# Minibinder mutations against an HD domain-containing protein

The binder covers a surface of helices and loops on its target, an HD domain-containing protein from Bacillota, where aromatic side chains lie among charged and polar groups.

Target sequence: MNRIKKILHHKIYLDCLQKLKEFEKDREFCKHTLEHFIDVARIMYIMALENDDNIDKELIYAAGLLHDVGRVKEYENGTPHNIAGLDIIRKIMNDAGFYENEINQVLNAVENHRDENGGRDLLSKYLYEADKKSRNCFCCMAYDKCKWSEEEKNRSITK

Starting minibinder, 87 residues: SDEDVVDDEPDEGLSPEERRARIRRLIRQARRIIKLIFKLLDADDPNRAEAEEYKRQFRAAKAARDLAALRATKEKLRKLFIRVIPD

The two are predicted to dock like this:
């Protein structure tokens, strides 16, 4: 997991984590913390293991760790987070030593992670599902205010 | 683009041209955030009164070309947006 170590120590990534923590101090809904990003990555990896898939572990963790970095720009100026972070993700992954095809897979998965029918590749499908499964709706203080349907809300743990 | 600029720059020591550019940027950013907030809030949402007040403050600051008031109002709008935007 040498490339993941490079992501976690990357100055831009650490700055994004700190800004998200400060911005979300009074947030009523799910916060976007490092713990959440690790949870998404681990759920993705559990899904890959359960389905006997050969997706590179570092690629899975890169997608999970990086998928919401665009929230910083969304909070600052309203740009949708699924597109606002793509340039930052590319720079971080390039600096961490990912290949261009790996970077493009993560960018595609992140751009489409809010769309059920977005990416057809396994990385995109796993990111979409893991992001949904990671939400702890069963203990959320904003459960009744949340605009997710009862069918979308997680009332238990499945991964 | 101007929309990607991080909004942590100091307001002191600006040329007249720099001041006008910053005012235009803050107006664009605040308008976008206002639109998103009101798209998220139902008419009876308890946060709606706070959003309406910040919208009034924005209109006054925009009309006056008051850079400090624009920045302060955008900060209030951003904090409200972050508080209420769903996952």
């Amino acid at each position: 997991m040498n490339r993941i170590k490079k992501i976690l120590h990357h100055k831009i990534y650490l700055d994004c984590l700190q800004k998200l923590k400060e911005f979300e101090k009074d947030r009523e809904f799910c916060k976007h913390t490092l713990e959440h990003f690790i949870d998404v990555a681990r759920i993705m990896y559990i899904m890959a293991l359960e389905n006997d898939d050969n997706i590179d572990k570092e690629l899975i963790y890169a997608a999970g760790l990086l998928h919401d970095v665009g929230r910083v720009k969304e909070y600052e100026n309203g740009t949708p987070h699924n597109i606002a972070g793509l340039d930052i993700i590319r720079k971080i992954m390039n600096d961490a030593g990912f290949y261009e095809n790996e970077i493009n897979q993560v960018l595609n998965a992140v751009e489409n992670h809010r769309d059920e029918n977005g990416g057809r590749d396994l990385l995109s499908k796993y990111l979409y599902e893991a992001d949904k499964k990671s939400r702890n709706c069963f203990c959320c203080m904003a459960y009744d205010k949340c605009k997710w349907s009862e069918e979308e809300k997680n009332r238990s743990i499945t991964k | 683009s101007d929309e990607d600029v991080v909004d942590d720059e100091p307001d002191e020591g600006l040329s007249p041209e720099e001041r006008r550019a910053r005012i235009r940027r803050l107006i664009r950013q605040a308008r976008r955030i206002i639109k998103l907030i009101f798209k998220l809030l139902d008419a009876d949402d308890p946060n709606r009164a706070e959003a309406e007040e910040y919208k009034r403050q924005f209109r006054a600051a925009k009309a006056a070309r008051d850079l400090a008031a624009l920045r302060a109002t955008k900060e209030k709008l951003r904090k409200l947006f972050i508080r209420v935007i769903p996952d």

All structures and binding effects here are model predictions, so experiments might show something different.

At the start, binder helix 1 lies against target N77 and G78, helix 3 rests on target F23 and Y75, and the tail reaches target R27 and R71. Each candidate is made from, and compared with, the best design so far, called the parent.

1. Is Q29H an upgrade over the starting design for binding? Yes, it is a predicted upgrade. In helix 1, glutamine and histidine each rest against target N77, so the contacts do not explain the gain. Q29H is carried forward.

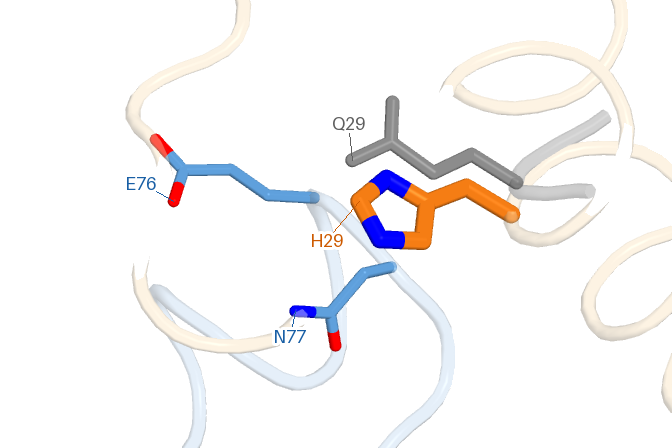
Q29H beside target E76 and N77, with the old side chain gray, the new one orange and target residues blue. Each close-up shows one of several predicted models, with close polar atoms joined by dashes; the discussion ignores those that don't recur across predictions.

2. Is binding lost with I33M? Yes, predicted binding declines. Isoleucine in helix 1 touches target N77, and methionine extends that contact to target E76, but binder I82 stops packing against target R27. A flexible chain may suit this spot less well than a compact, branched one.

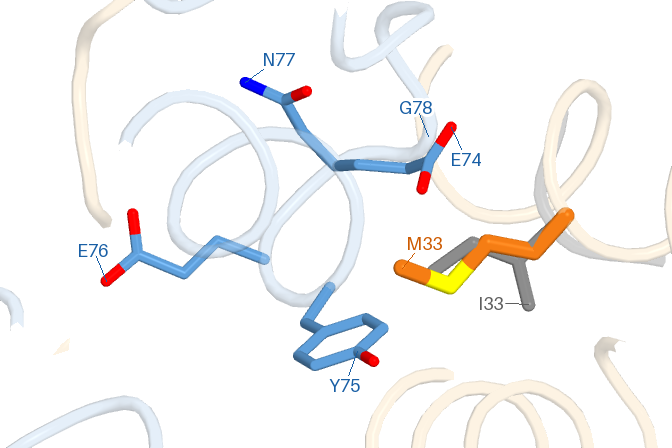
I33M with the target stretch from E74 to G78.

3. Does I33K tend to improve or spoil binding? It is predicted to spoil it badly. Lysine trades the packing against target N77 for a hydrogen bond to the backbone of target E76. Binder K74 loses its own bond to that backbone, and binder I82 loses its packing on target R27. The new amine may displace an existing partner while sacrificing a useful nonpolar side chain.

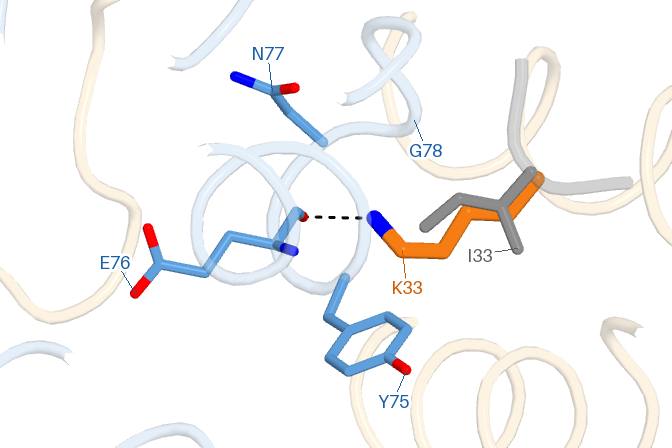
I33K with target Y75, E76, N77 and G78.

4. In which direction does D7N shift affinity? Downward, according to the prediction. Aspartate in the binder's opening loop only grazes target E76, and neutral asparagine finds no lasting partner. Packing between binder I82 and target R27 disappears again, but the local contacts offer little explanation.

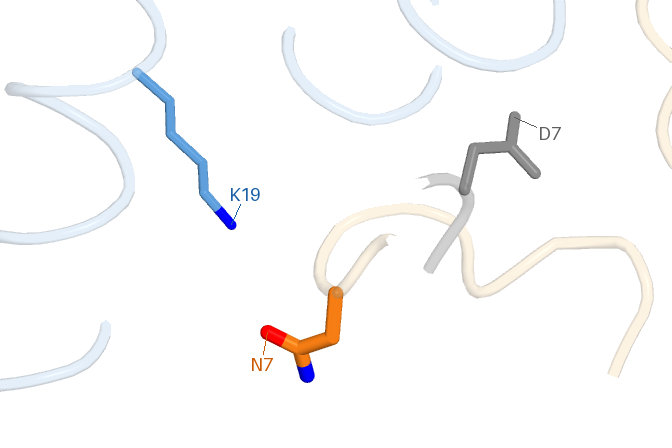
D7N near target K19, with the old binder laid onto the new pose.

5. What is the net effect on binding when the parent takes R83W? A large net loss is predicted. In the parent, this helix 3 arginine merely brushes target F29. Tryptophan settles against target E28, and binder D87 gains contact with target W148, but binder I82 no longer packs against target E24 and R27. The bulky ring may unseat its neighbor.

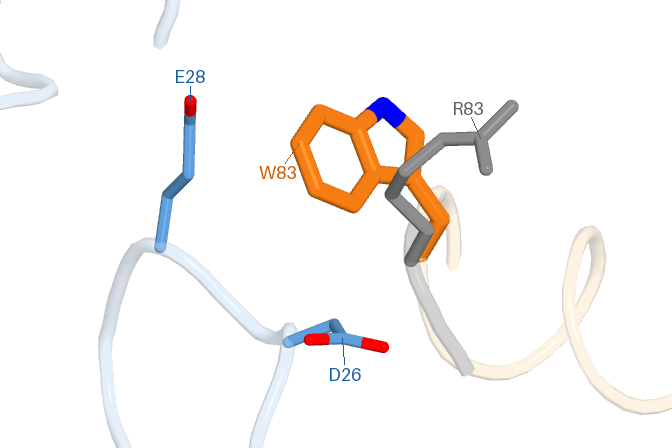
R83W with target D26 and E28.

6. Is R32Y an upgrade over the parent? No, it is a downgrade in modelled binding. Tyrosine keeps this helix 1 position against target G78 but drops arginine's hydrogen bond to target T79, and binder I82 loses its packing on target R27. The likely cost is giving up contacts without replacing them.

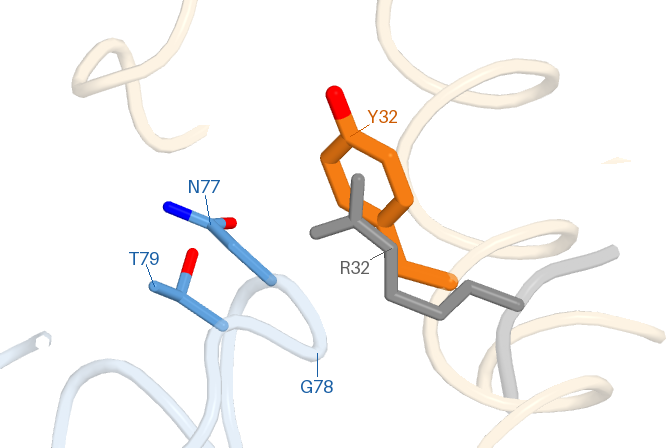
R32Y with target N77, G78 and T79.

7. Is binding lost with R32N? No, binding is predicted to rise. Asparagine also gives up target T79 and stays against target G78, but it adds a hydrogen bond to the backbone of target N77. Elsewhere, binder L36 meets target E74, binder D45 forms a salt bridge with target K147, and binder R78 bonds to the backbone of target Y75. Binder I33 lets go of target N77, and binder D87 of target C30 and H32. The short amide may let the helices seat better than arginine or tyrosine allows. R32N joins Q29H in the parent.

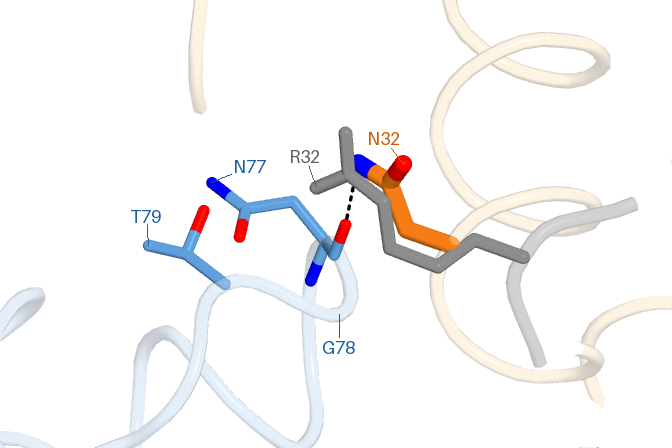
R32N with target N77, G78 and T79.

8. Does I85D tend to improve or spoil binding? It is expected to improve it. This tail position keeps its backbone hydrogen bond to target R27 and exchanges packing on target R27 and Y75 for a salt bridge with target R71. That pairing plausibly outweighs the nearby negative charge of target E74.

Hydrogen bonds also appear between binder H29 and the backbone of target E76, and between the backbone of binder D87 and target R27. Meanwhile, binder I82, P86 and D87 lose contacts with target E24, R27 and R135, respectively. I85D is carried forward.

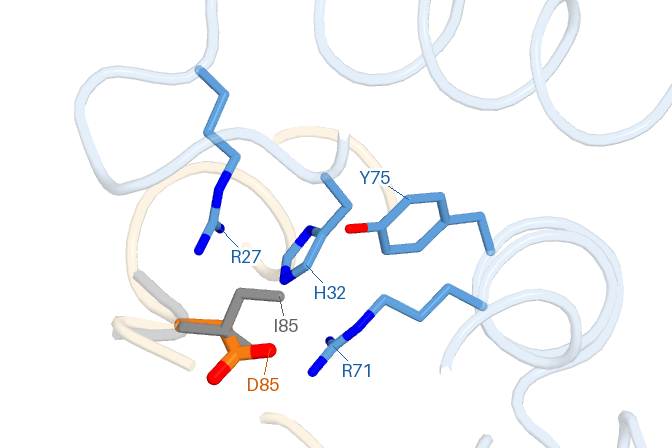
I85D with target R27, H32, R71 and Y75.

9. Which way does R78W move affinity? Downward; computed affinity drops. Arginine in helix 3 lies along target F23 and Y75 and bonds to the latter's backbone, whereas tryptophan retains only F23. Binder D4 and H29 lose their hydrogen bonds to target N77 and E76, respectively. New contacts from binder K74 to target E76 and from binder P86 to target R27 apparently fail to compensate.

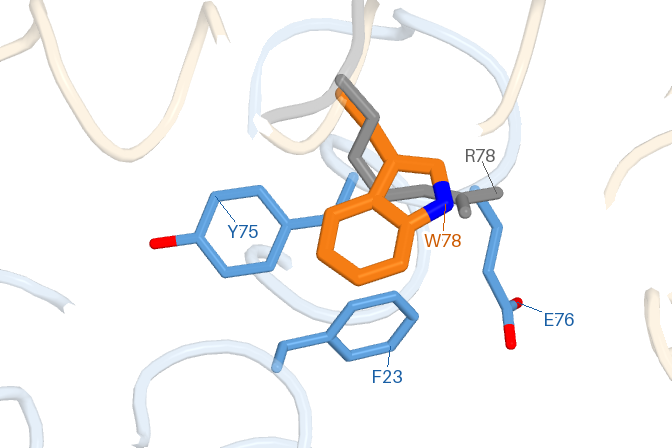
R78W with target F23, Y75 and E76.

10. What is the net effect of I33Y on binding? The model gives a large net loss. Isoleucine now only skims target Y75 and G78. Tyrosine hydrogen-bonds to the target backbone at E74, Y75, N77 and G78 and presses against N77 and G78. Binder E3 gains a backbone bond to target N77, but the bonds from binder D4 and H29 vanish. As with methionine and lysine, a longer side chain may disturb the surrounding fit despite making contacts of its own.

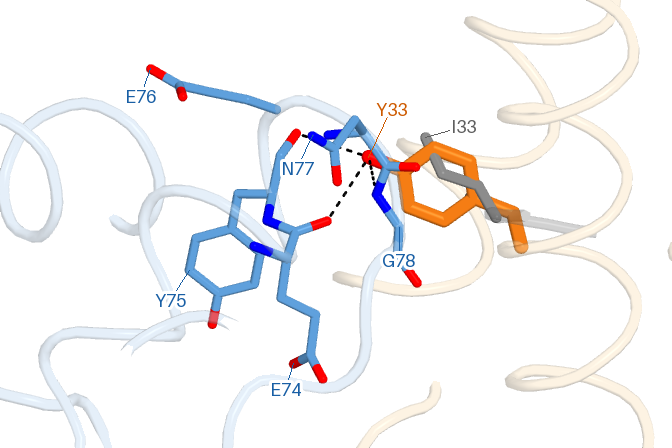
I33Y with the target stretch from E74 to G78.

11. Is V84I an upgrade over the parent? No, it is a sideways move in predicted binding. Either side chain at this helix 3 position scarcely reaches target F29. Binder I82 regains contact with target E24, without evident benefit. The parent keeps valine.

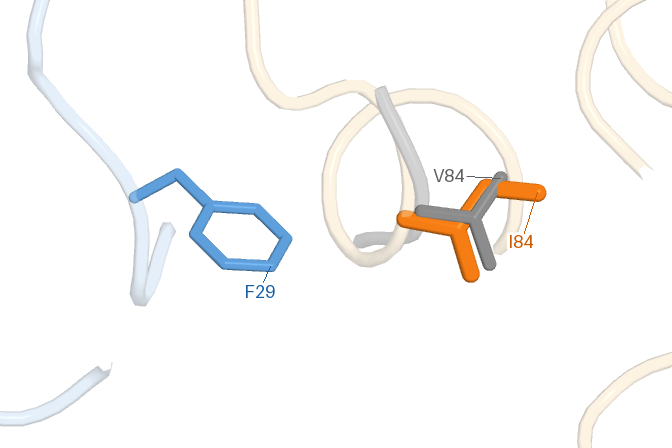
V84I with target F29.

12. Is binding lost with H29Y? Yes, it is predicted to decline. Tyrosine still leans on target N77 but lacks histidine's hydrogen bond to the backbone of target E76, and binder D4 loses its bond to target N77. The smaller ring probably places its polar group better in this parent.

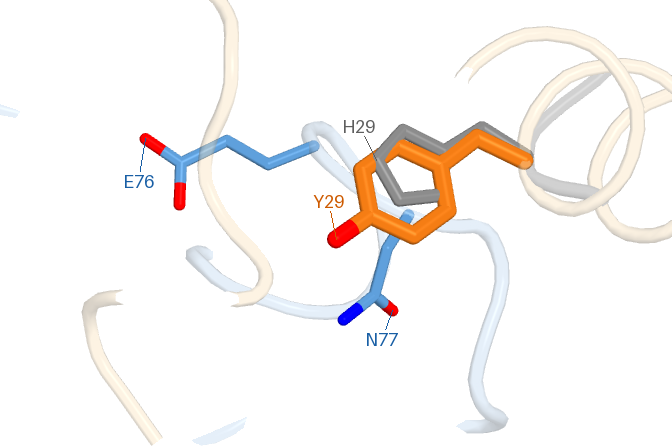
H29Y with target E76 and N77.

13. Does F81W tend to improve or spoil binding? In the model, it seems to do neither. Both rings pack from helix 3 against target E74 and Y75. Tryptophan adds a hydrogen bond to target E74 without a clear gain, suggesting that the shared packing matters more. Phenylalanine stays.

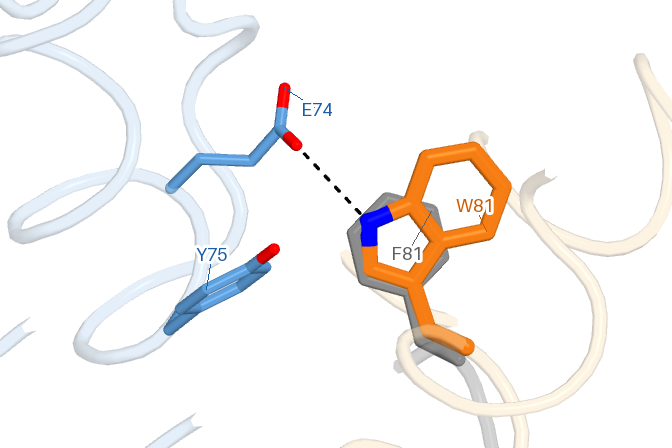
F81W with target E74 and Y75.

14. In which direction does R83E shift affinity? Neither; predicted affinity is about unchanged. Glutamate, like arginine, hardly meets target F29, while binder D87 recovers a salt bridge with target R135. This position seems to tolerate charge reversal better than tryptophan's bulk. The mutation is not kept.

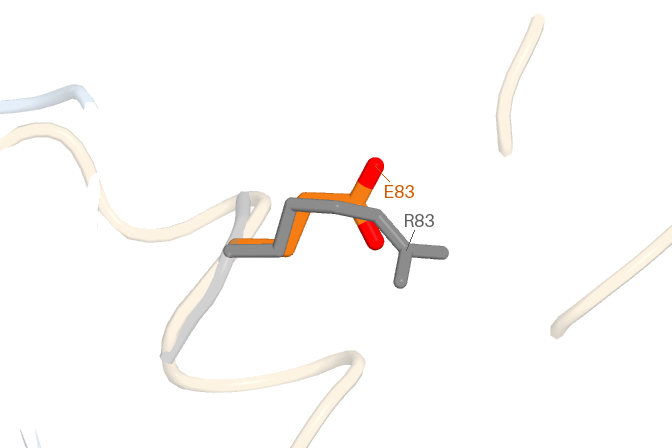
R83E, with no target residue close enough to be drawn.

15. What is the net effect of P86L on binding? Essentially none is predicted. Proline in the tail contacts target W148 through packing and a backbone hydrogen bond. Leucine instead lies against target F29, C146 and K147, with its backbone bonded to target R135. Binder D87 switches its salt bridge from target R71 to R135 and leaves target W148. These tail arrangements appear comparable, and proline stays.

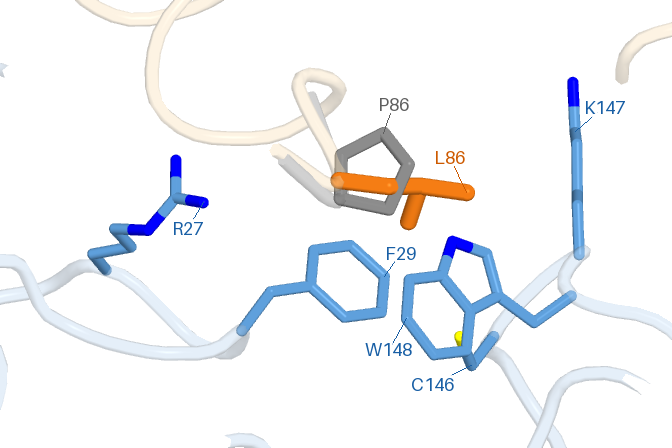
P86L with target R27, F29, C146, K147 and W148.

16. Is R78L an upgrade over the parent? No, it is a steep downgrade in predicted binding. Leucine preserves the packing against target F23 and Y75, but its side chain cannot hydrogen-bond to the target backbone. The bonds from binder D4 and H29 also go, although binder E3 gains a backbone bond to target N77 and binder D4 pairs with target K73. Together with R78W, this suggests that packing cannot replace arginine's polar tip.

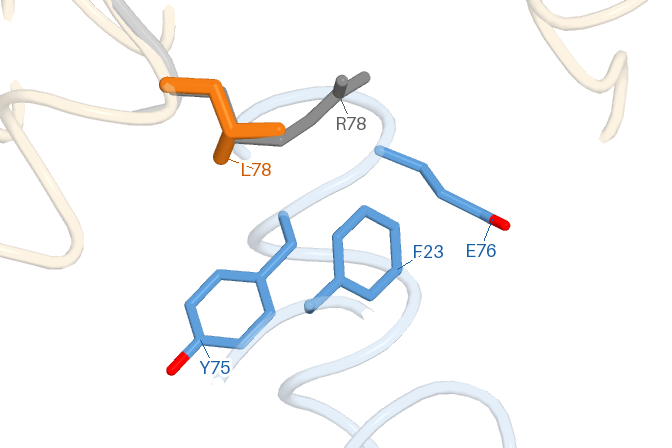
R78L with target F23, Y75 and E76.

The best design overall is Q29H+R32N+I85D. It is predicted to bind far better than the start, and its interface is modelled with confidence.

Final sequence: SDEDVVDDEPDEGLSPEERRARIRRLIRHARNIIKLIFKLLDADDPNRAEAEEYKRQFRAAKAARDLAALRATKEKLRKLFIRVDPD

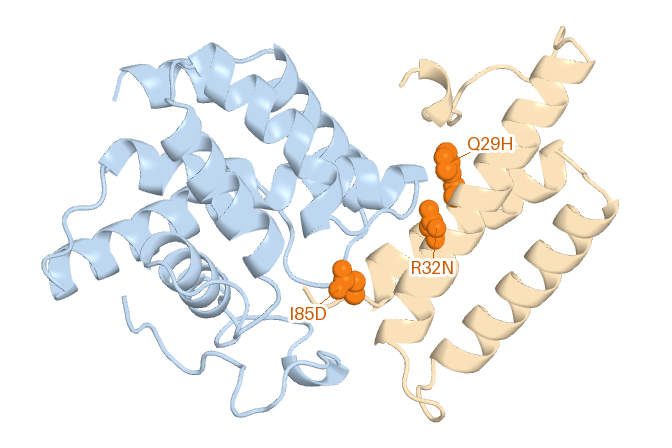
The final complex, with the target pale blue, the binder pale orange and the side chains of Q29H+R32N+I85D as orange spheres.

The predictions favor a binder that offers well-placed hydrogen bonds to the target backbone from Y75 to N77. That means histidine at binder position 29, asparagine at 32 and arginine at 78, alongside binder K74. Binder F81 and I82 supply nonpolar packing around target Y75, with tryptophan also tolerated at 81. In the tail, aspartate is favored at 85, opposite target R71. The roles of binder K74 and I82 are inferred from contacts alone, since neither is mutated.

The predictions leave room for glutamate at binder position 83, isoleucine at 84 and leucine at 86. They argue against longer side chains in place of binder I33, tyrosine at 29 or 32, hydrophobic replacements at 78, tryptophan at 83 and asparagine at 7. On this surface, each new contact needs weighing against those lost elsewhere.